Reshaping a nanobody against an Mrr N-terminal domain-containing protein

The target is the Mrr N-terminal domain-containing protein from Maridesulfovibrio ferrireducens.

Target sequence: MINTPKFYDLMTPVLRVLESLGGSANILEITEHIVNHLYLTEKAAKYLNNPGRTHQTKLECRIYHANKYLCCYGVLEEIEPDIWGLTDKYEPGMIVTHDHIIKAAMEKLTA

Starting nanobody, numbered sequentially along the chain: QVQLQESGGGLVQPGGSLRLSCAASGSISSDDTMGWYRQAPGKQREPVAISFSSGSTEYAEPVKGRFTISRDNAQNKVYLQMNSLKPEDTAVYYCWLFEPDKFRISWGQGTQVTVSS

Backbone model:
Amino acid sequence: MINTPKFYDLMTPVLRVLESLGGSANILEITEHIVNHLYLTEKAAKYLNNPGRTHQTKLECRIYHANKYLCCYGVLEEIEPDIWGLTDKYEPGMIVTHDHIIKAAMEKLTA
Amino acid sequence: QVQLQESGGGLVQPGGSLRLSCAASGSISSDDTMGWYRQAPGKQREPVAISFSSGSTEYAEPVKGRFTISRDNAQNKVYLQMNSLKPEDTAVYYCWLFEPDKFRISWGQGTQVTVSS
């Protein structure tokens, strides 16, 4: 089976990639750099999310979900449609934990 | 779609105990988080306890040391053991489920807990 990283394994990598890209990027740029950052195989990187209905890869979909959680946590924002940028809450080298990200998302959804 | 059903609420004297349970009727992922909120009349819903999929738990300060959340993963149930109950604990208690893969929270219908002196 193709072993695409889960969204909670992509959150810190997204932050690292955005640091290296100057603080913002679109989803395709983030995805391309994630492939290199995590040493993903070409097969894992190109696996389609919903074959026959979309050209979106499963990895792109999971990175999008990771971005939404990072936005809930406050370290990421969608500056414009499909332009994702680090906020001033972000500190270089920051590690985000799964439990705290989930808690932040729940607080946003229940406010 | 997951549906949540609470049970175990009722009327209890101060200092008493109750055990709430919540059953999910749909599929639950091992990545899902479950917990309890409560709402007193005329007040905002407030968190009570969280059982993360990681196995970690958190409690609201007013209930810490008195309430215990537990989870039966095989049965997709969550429980809230409430000890040393106080009149201030009187509320409707809601079970909830957060599905991270769907970015979605689901609520139960609530069960009334009344602590009367």
């Amino acid at each position: 089976m193709i072993n695409t990283p889960k969204f909670y394994d992509l959150m810190t990598p997204v932050l690292r990639v955005l640091e290296s890209l100057g603080g913002s990027a679109n989803i395709l740029e983030i995805t391309e750099h994630i492939v290199n950052h995590l040493y993903l195989t070409e097969k894992a990187a190109k696996y389609l999310n919903n074959p026959g209905r979309t050209h979106q890869t499963k990895l792109e979909c999971r990175i999008y979900h990771a971005n939404k959680y990072l936005c809930c946590y406050g370290v990421l924002e969608e500056i414009e449609p499909d332009i994702w940028g680090l906020t001033d809450k972000y500190e270089p080298g920051m590690i985000v934990t799964h439990d705290h990200i989930i808690k932040a998302a729940m607080e946003k959804l229940t406010a | 779609q997951v549906q949540l059903q609470e049970s175990g609420g009722g009327l209890v004297q101060p200092g008493g105990s109750l055990r709430l349970s919540c059953a999910a009727s749909g599929s639950i992922s091992s990545d899902d988080t479950m917990g309890w909120y409560r709402q007193a009349p005329g007040k905002q819903r407030e968190p009570v306890a969280i059982s993360f999929s990681s196995g970690s738990t958190e409690y609201a300060e007013p209930v810490k040391g008195r309430f215990t959340i537990s989870r039966d993963n095989a049965q997709n149930k969550v429980y809230l053991q409430m000890n040393s109950l106080k009149p201030e604990d009187t509320a409707v208690y809601y079970c909830w489920l957060f599905e991270p893969d769907k970015f979605r929270i689901s609520w139960g219908q609530g069960t009334q807990v009344t602590v009367s002196s």

Every structure and binding outcome here is a computed prediction rather than a measurement.

Is I105V harmful or helpful? Ile105, in the binder's CDR3 loop, only grazes the target's Thr110.

Prediction: Helpful, apparently, and this design becomes the running best. Val105 rests against target Met106 and Leu109, while binder Phe103 gains contact with target Lys68. Valine is branched and hydrophobic like isoleucine but one carbon smaller, which may let it settle more closely against this nonpolar stretch of helix.

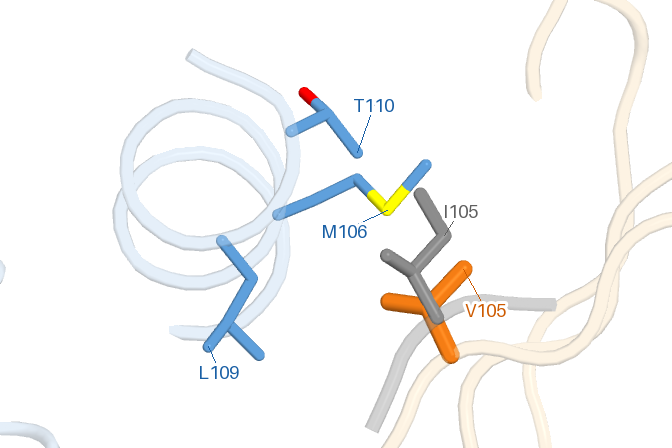
I105V, with the old side chain in gray, the new one in orange, and target Met106, Leu109 and Thr110 in blue. Here and below, any dashes link polar atoms that lie close in one sampled model; only those that persist from model to model count as bonds in the text.

How do F52H, P100I and V105L affect recognition of the target? The binder's Phe52, in CDR2, lies against target Asp99, Ile102 and Lys103. In CDR3, Pro100 touches target Phe7 and makes a backbone hydrogen bond to Tyr69, while Val105 meets target Met106 and Leu109.

Prediction: Recognition suffers badly, and the running best stands. No reliable pose emerges. A more polar ring at 52 or a looser backbone at 100 could be responsible, but the three substitutions cannot be separated.

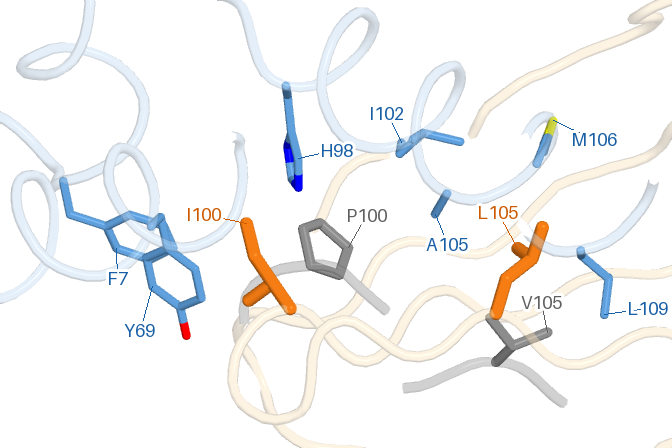
P100I and V105L, with target residues including Phe7, Tyr69, Met106 and Leu109.

Is P100D with F103Q a neutral change as far as binding goes? Binder Pro100 contacts target Phe7 and Tyr69, and its CDR3 neighbor Phe103 covers target Lys68, Tyr69, Cys72, Ala105 and Leu109.

Prediction: No, it is strongly detrimental, and both are dropped. The binder cannot be placed with confidence. Putting two polar groups against a largely nonpolar surface probably costs them their bonds to water with little in return.

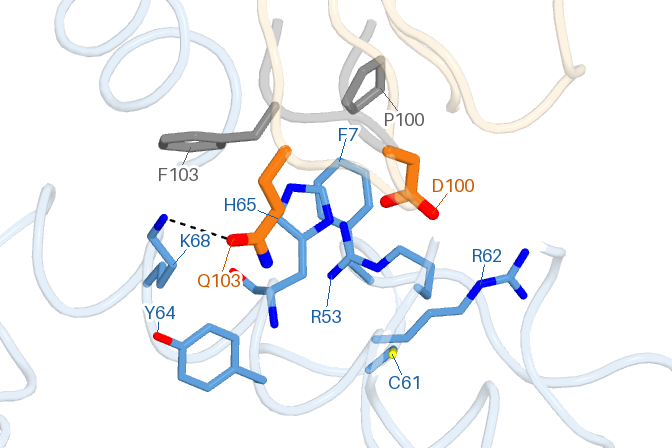
P100D and F103Q, with target residues including Phe7, His65 and Lys68.

Does F103M enhance binding? This trial replaces only the binder ring that spans target Lys68, Tyr69, Cys72, Ala105 and Leu109.

Prediction: No, binding is essentially unaltered, so Phe103 stays. Of those target partners, Met103 keeps only Tyr69. The contacts do not explain why so little changes, though a flexible hydrophobic side chain may be enough here.

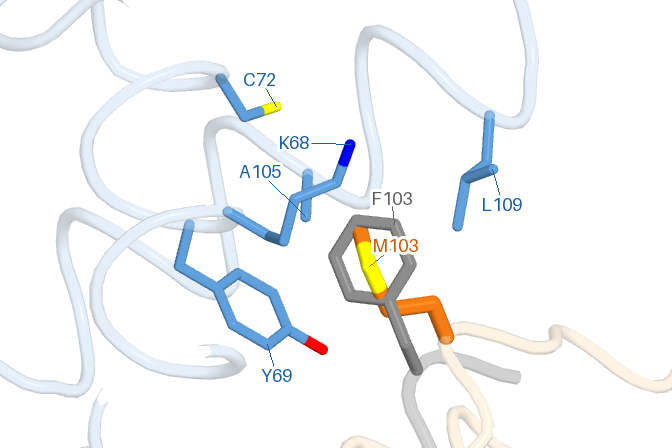
F103M beside target Lys68, Tyr69, Cys72, Ala105 and Leu109.

F52K, P100L and F103M: keep or toss, binding-wise? Binder Phe52 sits on target Asp99, Ile102 and Lys103, Pro100 on target Phe7 and Tyr69, and Phe103 on the target patch around Tyr69 and Cys72.

Prediction: Toss; binding worsens sharply, with no dependable pose. Since F103M is tolerated alone, suspicion falls on the other two substitutions or on the combination. Lysine at 52, for example, would bring a positive charge close to the target's Lys103.

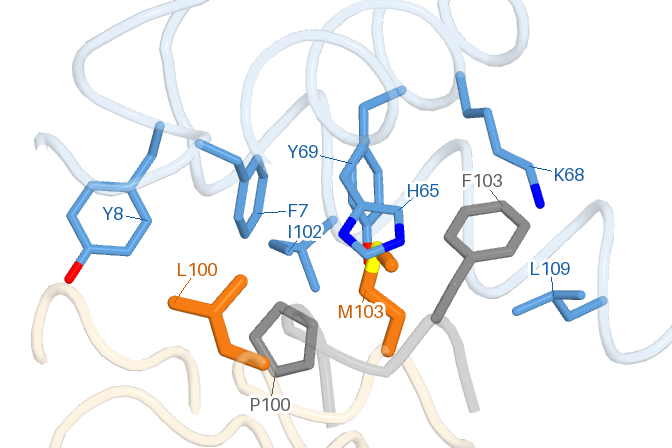
P100L and F103M laid onto the earlier design's pose, with target residues including Phe7, Tyr69 and Leu109.

For F98Y, in which direction does binding move, if at all? Phe98, in the binder's CDR3, nestles among target Tyr69, Ile102, Ala105 and Leu109.

Prediction: Steeply downward, and the substitution is discarded. Tyrosine adds only a hydroxyl, yet no convincing complex remains. The likely reason is that this hydrophobic site has no room for the extra group or no hydrogen-bond partner for it.

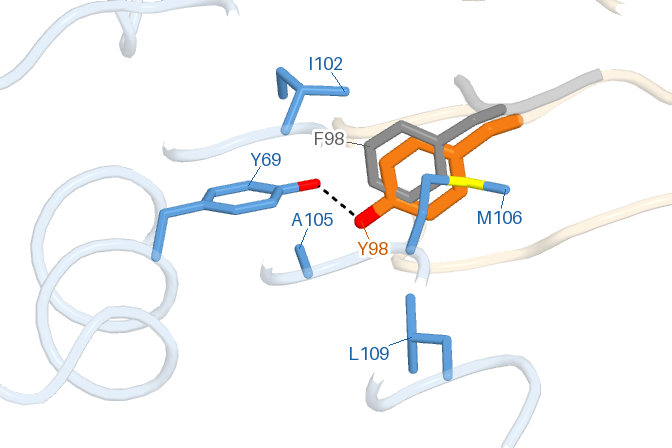
F98Y with target Tyr69, Ile102, Ala105, Met106 and Leu109.

Is F103G harmful or helpful? The binder's Phe103 still lies across target Lys68, Tyr69, Cys72, Ala105 and Leu109.

Prediction: Harmful, apparently, so the running best is unchanged. The pose becomes uncertain. Glycine removes the side chain and makes the backbone more flexible. Together with the methionine result, this suggests that the position needs some nonpolar bulk, though not necessarily a ring.

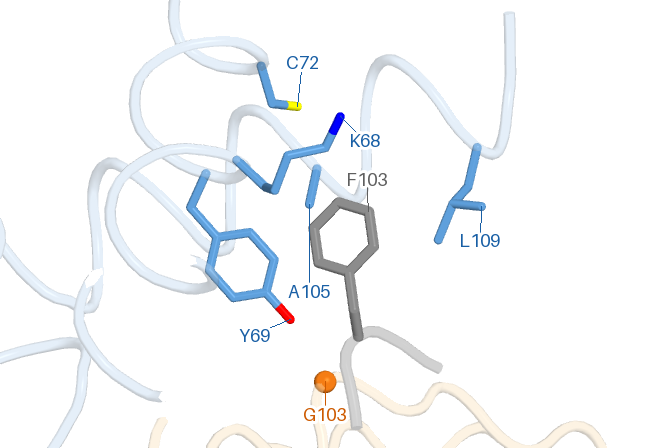
F103G with target Lys68, Tyr69, Cys72, Ala105 and Leu109.

What do D31I, F103M and R104S do to recognition? The binder's Asp31, in CDR1, forms a salt bridge with target Lys6. In CDR3, Phe103 covers the patch around target Tyr69, and Arg104 brushes target Leu109.

Prediction: Recognition suffers greatly, and none is kept. There is no trustworthy pose to inspect. With F103M tolerated by itself, the cause may be the loss of either charged residue or the three changes acting together.

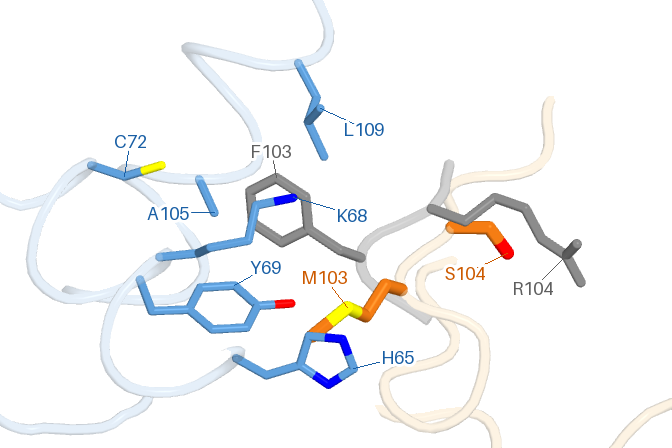
F103M and R104S laid onto the earlier design's pose, with target residues including Tyr69, Cys72 and Leu109.

Are I50F, F98L and D101G together neutral for binding? The binder's Ile50, in CDR2, just reaches target Lys103. In CDR3, Phe98 contacts target Tyr69, Ile102, Ala105 and Leu109, and Asp101 skims target Phe7 and His65.

Prediction: No, they are detrimental, and the running best holds. No clear binding mode appears. Crowding at 50 or extra loop flexibility at 101 might contribute, but this trial isolates none of the three.

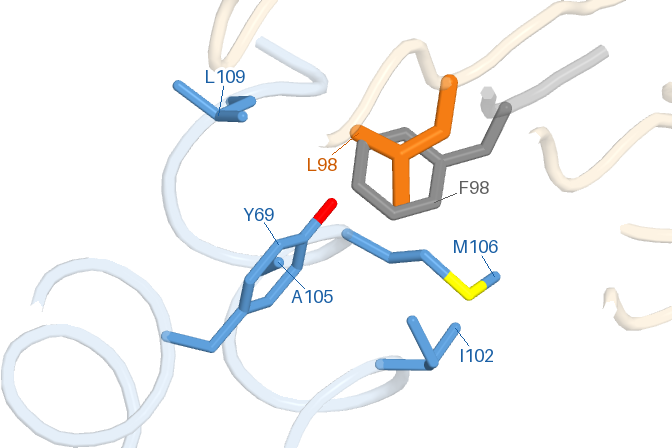
F98L with target Tyr69, Ile102, Ala105, Met106 and Leu109.

Does S54T enhance binding? Ser54, in the binder's CDR2, makes a hydrogen bond to target Asp99.

Prediction: Yes, it enhances binding and joins I105V in the running best. Thr54 keeps the hydrogen bond and also presses against target His98 and Asp99. Threonine retains the hydroxyl and adds a methyl group, which seems to fill spare space beside an existing polar contact.

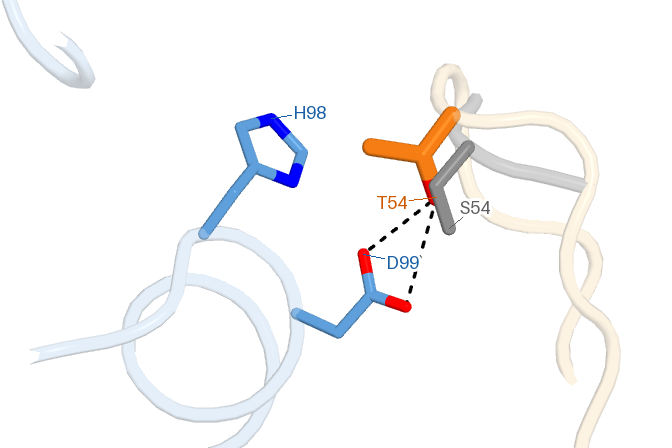
S54T beside target His98 and Asp99.

S53H, W96I and F103L: keep or toss? The binder's Ser53, in CDR2, grazes target His98. In CDR3, Trp96 leans on target Met106, and Phe103 on target Tyr69, Cys72 and Leu109.

Prediction: Either; binding is about the same, and the running best stays. His53 gains packing and a hydrogen bond with target His98. Ile96 only skims target Met106 and Thr110, and Leu103 keeps target Tyr69 and Leu109 but loses Cys72. Nearby contacts also rearrange, and the gains and losses may simply cancel.

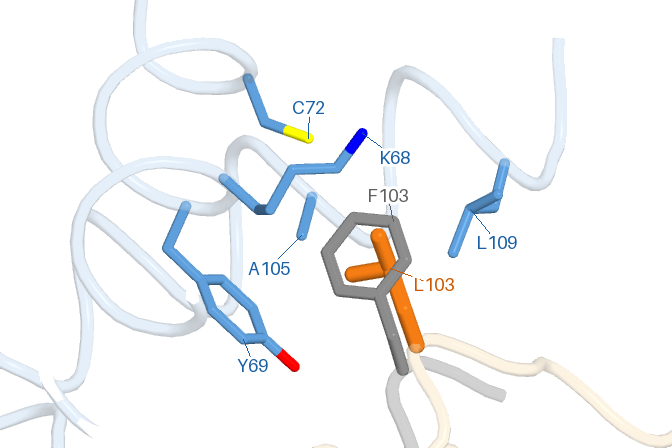
F103L with target Lys68, Tyr69, Cys72, Ala105 and Leu109.

Which way, if any, does binding move with F52K, S53N and V105P? Binder Phe52 rests on target Asp99 and Ile102, Ser53 lightly touches target His98, and Val105 meets target Met106.

Prediction: Far downward, and all three are set aside. The complex has no reliable pose. Lysine is plausibly a poor cover for the target's Ile102, and proline could distort CDR3, but neither is tested alone.

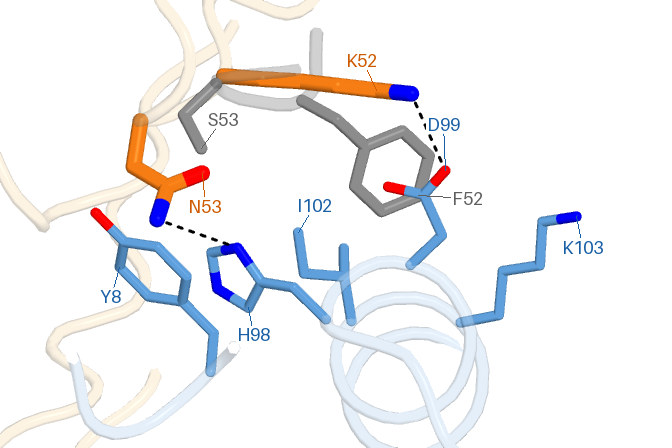
F52K and S53N with target Tyr8, His98, Asp99, Ile102 and Lys103.

Is S53Y harmful or helpful? The binder's small Ser53 makes only glancing contact with target His98.

Prediction: Harmful, apparently, so Ser53 remains. Tyr53 lies against target His98, but binder Thr54 loses its own contact with that residue. In this setting, the large ring appears to gain its contact at a neighbor's expense.

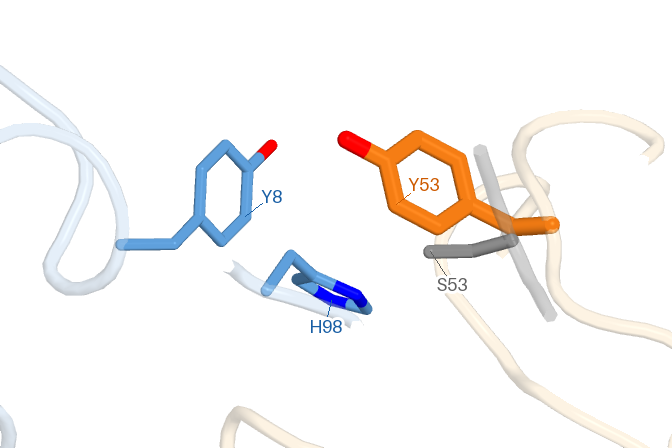
S53Y beside target Tyr8 and His98.

How does recognition respond to F52L, T54S and D101T? Binder Phe52 touches target Asp99 and Ile102, Thr54 contacts target His98 and hydrogen-bonds to Asp99, and Asp101 just reaches target His65.

Prediction: Recognition suffers severely, and nothing is carried forward. No pose is convincing. T54S undoes an earlier predicted gain, and losing the flat ring at 52 may add to the cost.

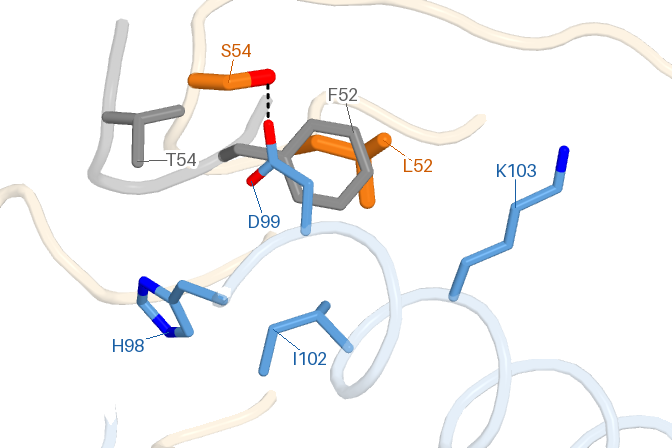
F52L and T54S with target His98, Asp99, Ile102 and Lys103.

Is E58D neutral as far as binding goes? Glu58, in the binder's CDR2, lies along target Lys103 and forms a salt bridge with it.

Prediction: Yes, about neutral, and the running best keeps Glu58. Asp58 preserves the salt bridge but loses the packing, while binder Ile50 now rests against the same lysine. The negative charge seems to matter more than side-chain length.

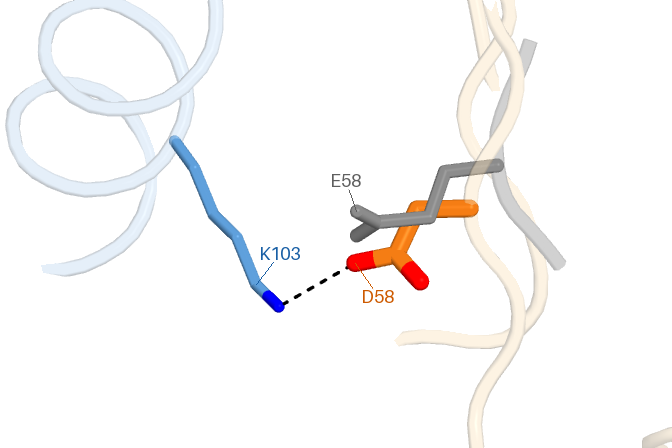
E58D beside target Lys103.

Does E58D combined with F98L enhance binding? Binder Glu58 pairs with target Lys103, and Phe98 sits among target Tyr69, Ile102, Ala105 and Leu109.

Prediction: Yes, and both substitutions enter the running best. Asp58 holds the salt bridge, and Leu98 contacts only target Ile102. Elsewhere, binder Asp101 gains a backbone hydrogen bond to target His65, and Val105 regains target Leu109. Because E58D alone is neutral, the gain probably comes from F98L or from the pairing, with the smaller side chain perhaps letting CDR3 settle. The earlier setback involving F98L may therefore reflect its different company.

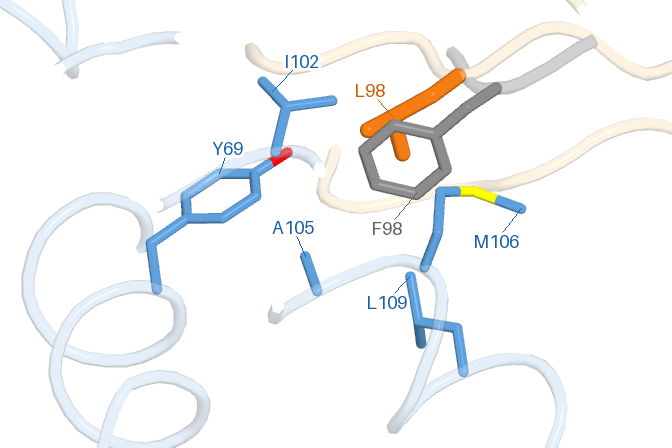
F98L among target Tyr69, Ile102, Ala105, Met106 and Leu109.

I50L, L98G and P100Q: keep or toss, binding-wise? Binder Ile50 touches target Lys103, Leu98 touches target Ile102, and Pro100 meets target Phe7 while its backbone hydrogen-bonds to Tyr69.

Prediction: Toss; binding worsens greatly, and the binder's placement becomes unreliable. Removing both a hydrophobic side chain and a stiffening proline could leave CDR3 poorly shaped for the target, though each substitution's share is unknown.

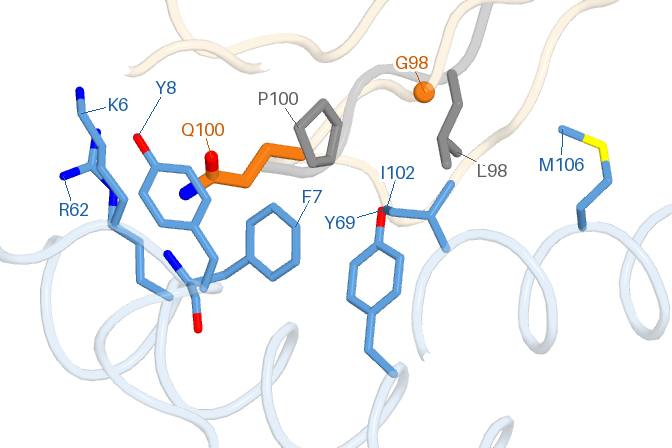
L98G and P100Q, with target residues including Phe7, Tyr69 and Ile102.

For T33L, what is the direction of any change in binding? Thr33, in the binder's CDR1, sits against target Ile102.

Prediction: Sharply downward, so Thr33 stays. Leu33 reaches target Phe7 and Tyr8 as well as Ile102, but the whole binder shifts. Despite other new contacts, including a salt bridge from binder Asp31 to target Arg62, framework Tyr37 loses its hydrogen bond and packing with target Thr110, and Phe52 leaves target Asp99. The bulkier leucine probably acts as a wedge.

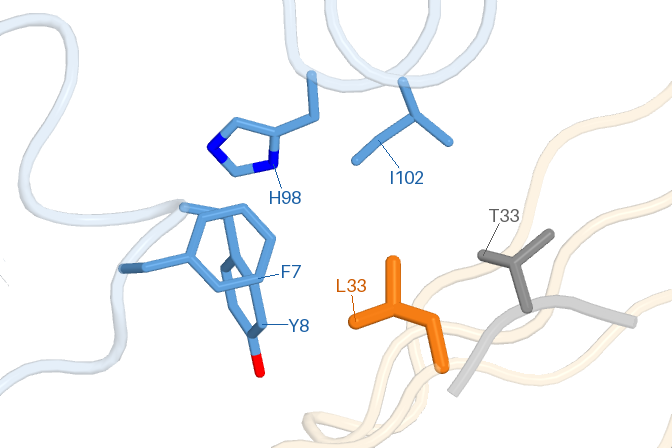
T33L with target Phe7, Tyr8, His98 and Ile102.

Are D31I, T33S and S53Y together harmful or helpful? Binder Asp31 forms a salt bridge with target Lys6, Thr33 rests on target Ile102, and Ser53 now hydrogen-bonds to target His98.

Prediction: Helpful, apparently, and all three join the running best. Ile31 has no steady partner, Ser33 only brushes target His98 and Ile102, and Tyr53 lies against target Phe7 and Tyr8. Binder Asp32 gains hydrogen bonds to target Tyr69 and His98. Meanwhile, binder Pro100 and Asp101 lose their backbone hydrogen bonds to the target, and Pro100 leaves target Phe7. S53Y alone is unfavorable in an earlier design, so the changed surroundings may be what lets its ring reach the aromatic pair. No single substitution can take the credit.

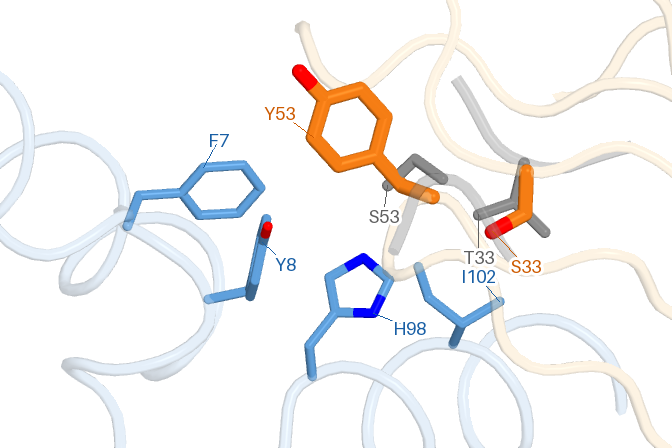
S53Y and T33S, with the old binder laid onto the new pose, near target Phe7, Tyr8, His98 and Ile102.

The best design overall carries D31I, T33S, S53Y, S54T, E58D, F98L and I105V. It has a confidently modelled interface and is predicted to bind far better than the starting nanobody.

Final sequence: QVQLQESGGGLVQPGGSLRLSCAASGSISSIDSMGWYRQAPGKQREPVAISFYTGSTDYAEPVKGRFTISRDNAQNKVYLQMNSLKPEDTAVYYCWLLEPDKFRVSWGQGTQVTVSS

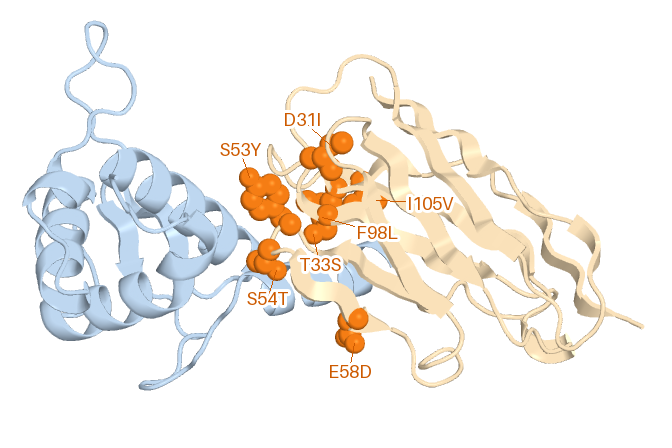
The final complex, with the target in pale blue, the binder in pale orange, and side chains that differ from the start as orange spheres.

The predictions favor a binder that covers the target's helical face with well-sized hydrophobic side chains. Binder Phe52 and Leu98 meet target Ile102. Trp96, Val105 and the framework residues Tyr37 and Trp107 cover target Met106, Leu109 and Thr110. Pro100 and Phe103 sit against target Tyr69, and methionine is a tolerable alternative at binder position 103.

Around that core, they favor matched polar groups: hydroxyls at binder positions 54 and 56 for target Asp99, with threonine preferred at 54, an acid at 58 for target Lys103, and Asp32 for target Tyr69 and His98. Tyrosine at binder position 53 can engage target Phe7 and Tyr8, but appears in an improved design only alongside Ile31 and Ser33.

In the binder, the predictions argue against leucine at 33, tyrosine at 98 and glycine at 103. Every variant replacing Phe52 or Pro100 also fares far worse, although always with other substitutions, so keeping both is the cautious choice. Small adjustments in size tend to be favored over added bulk that displaces neighboring contacts.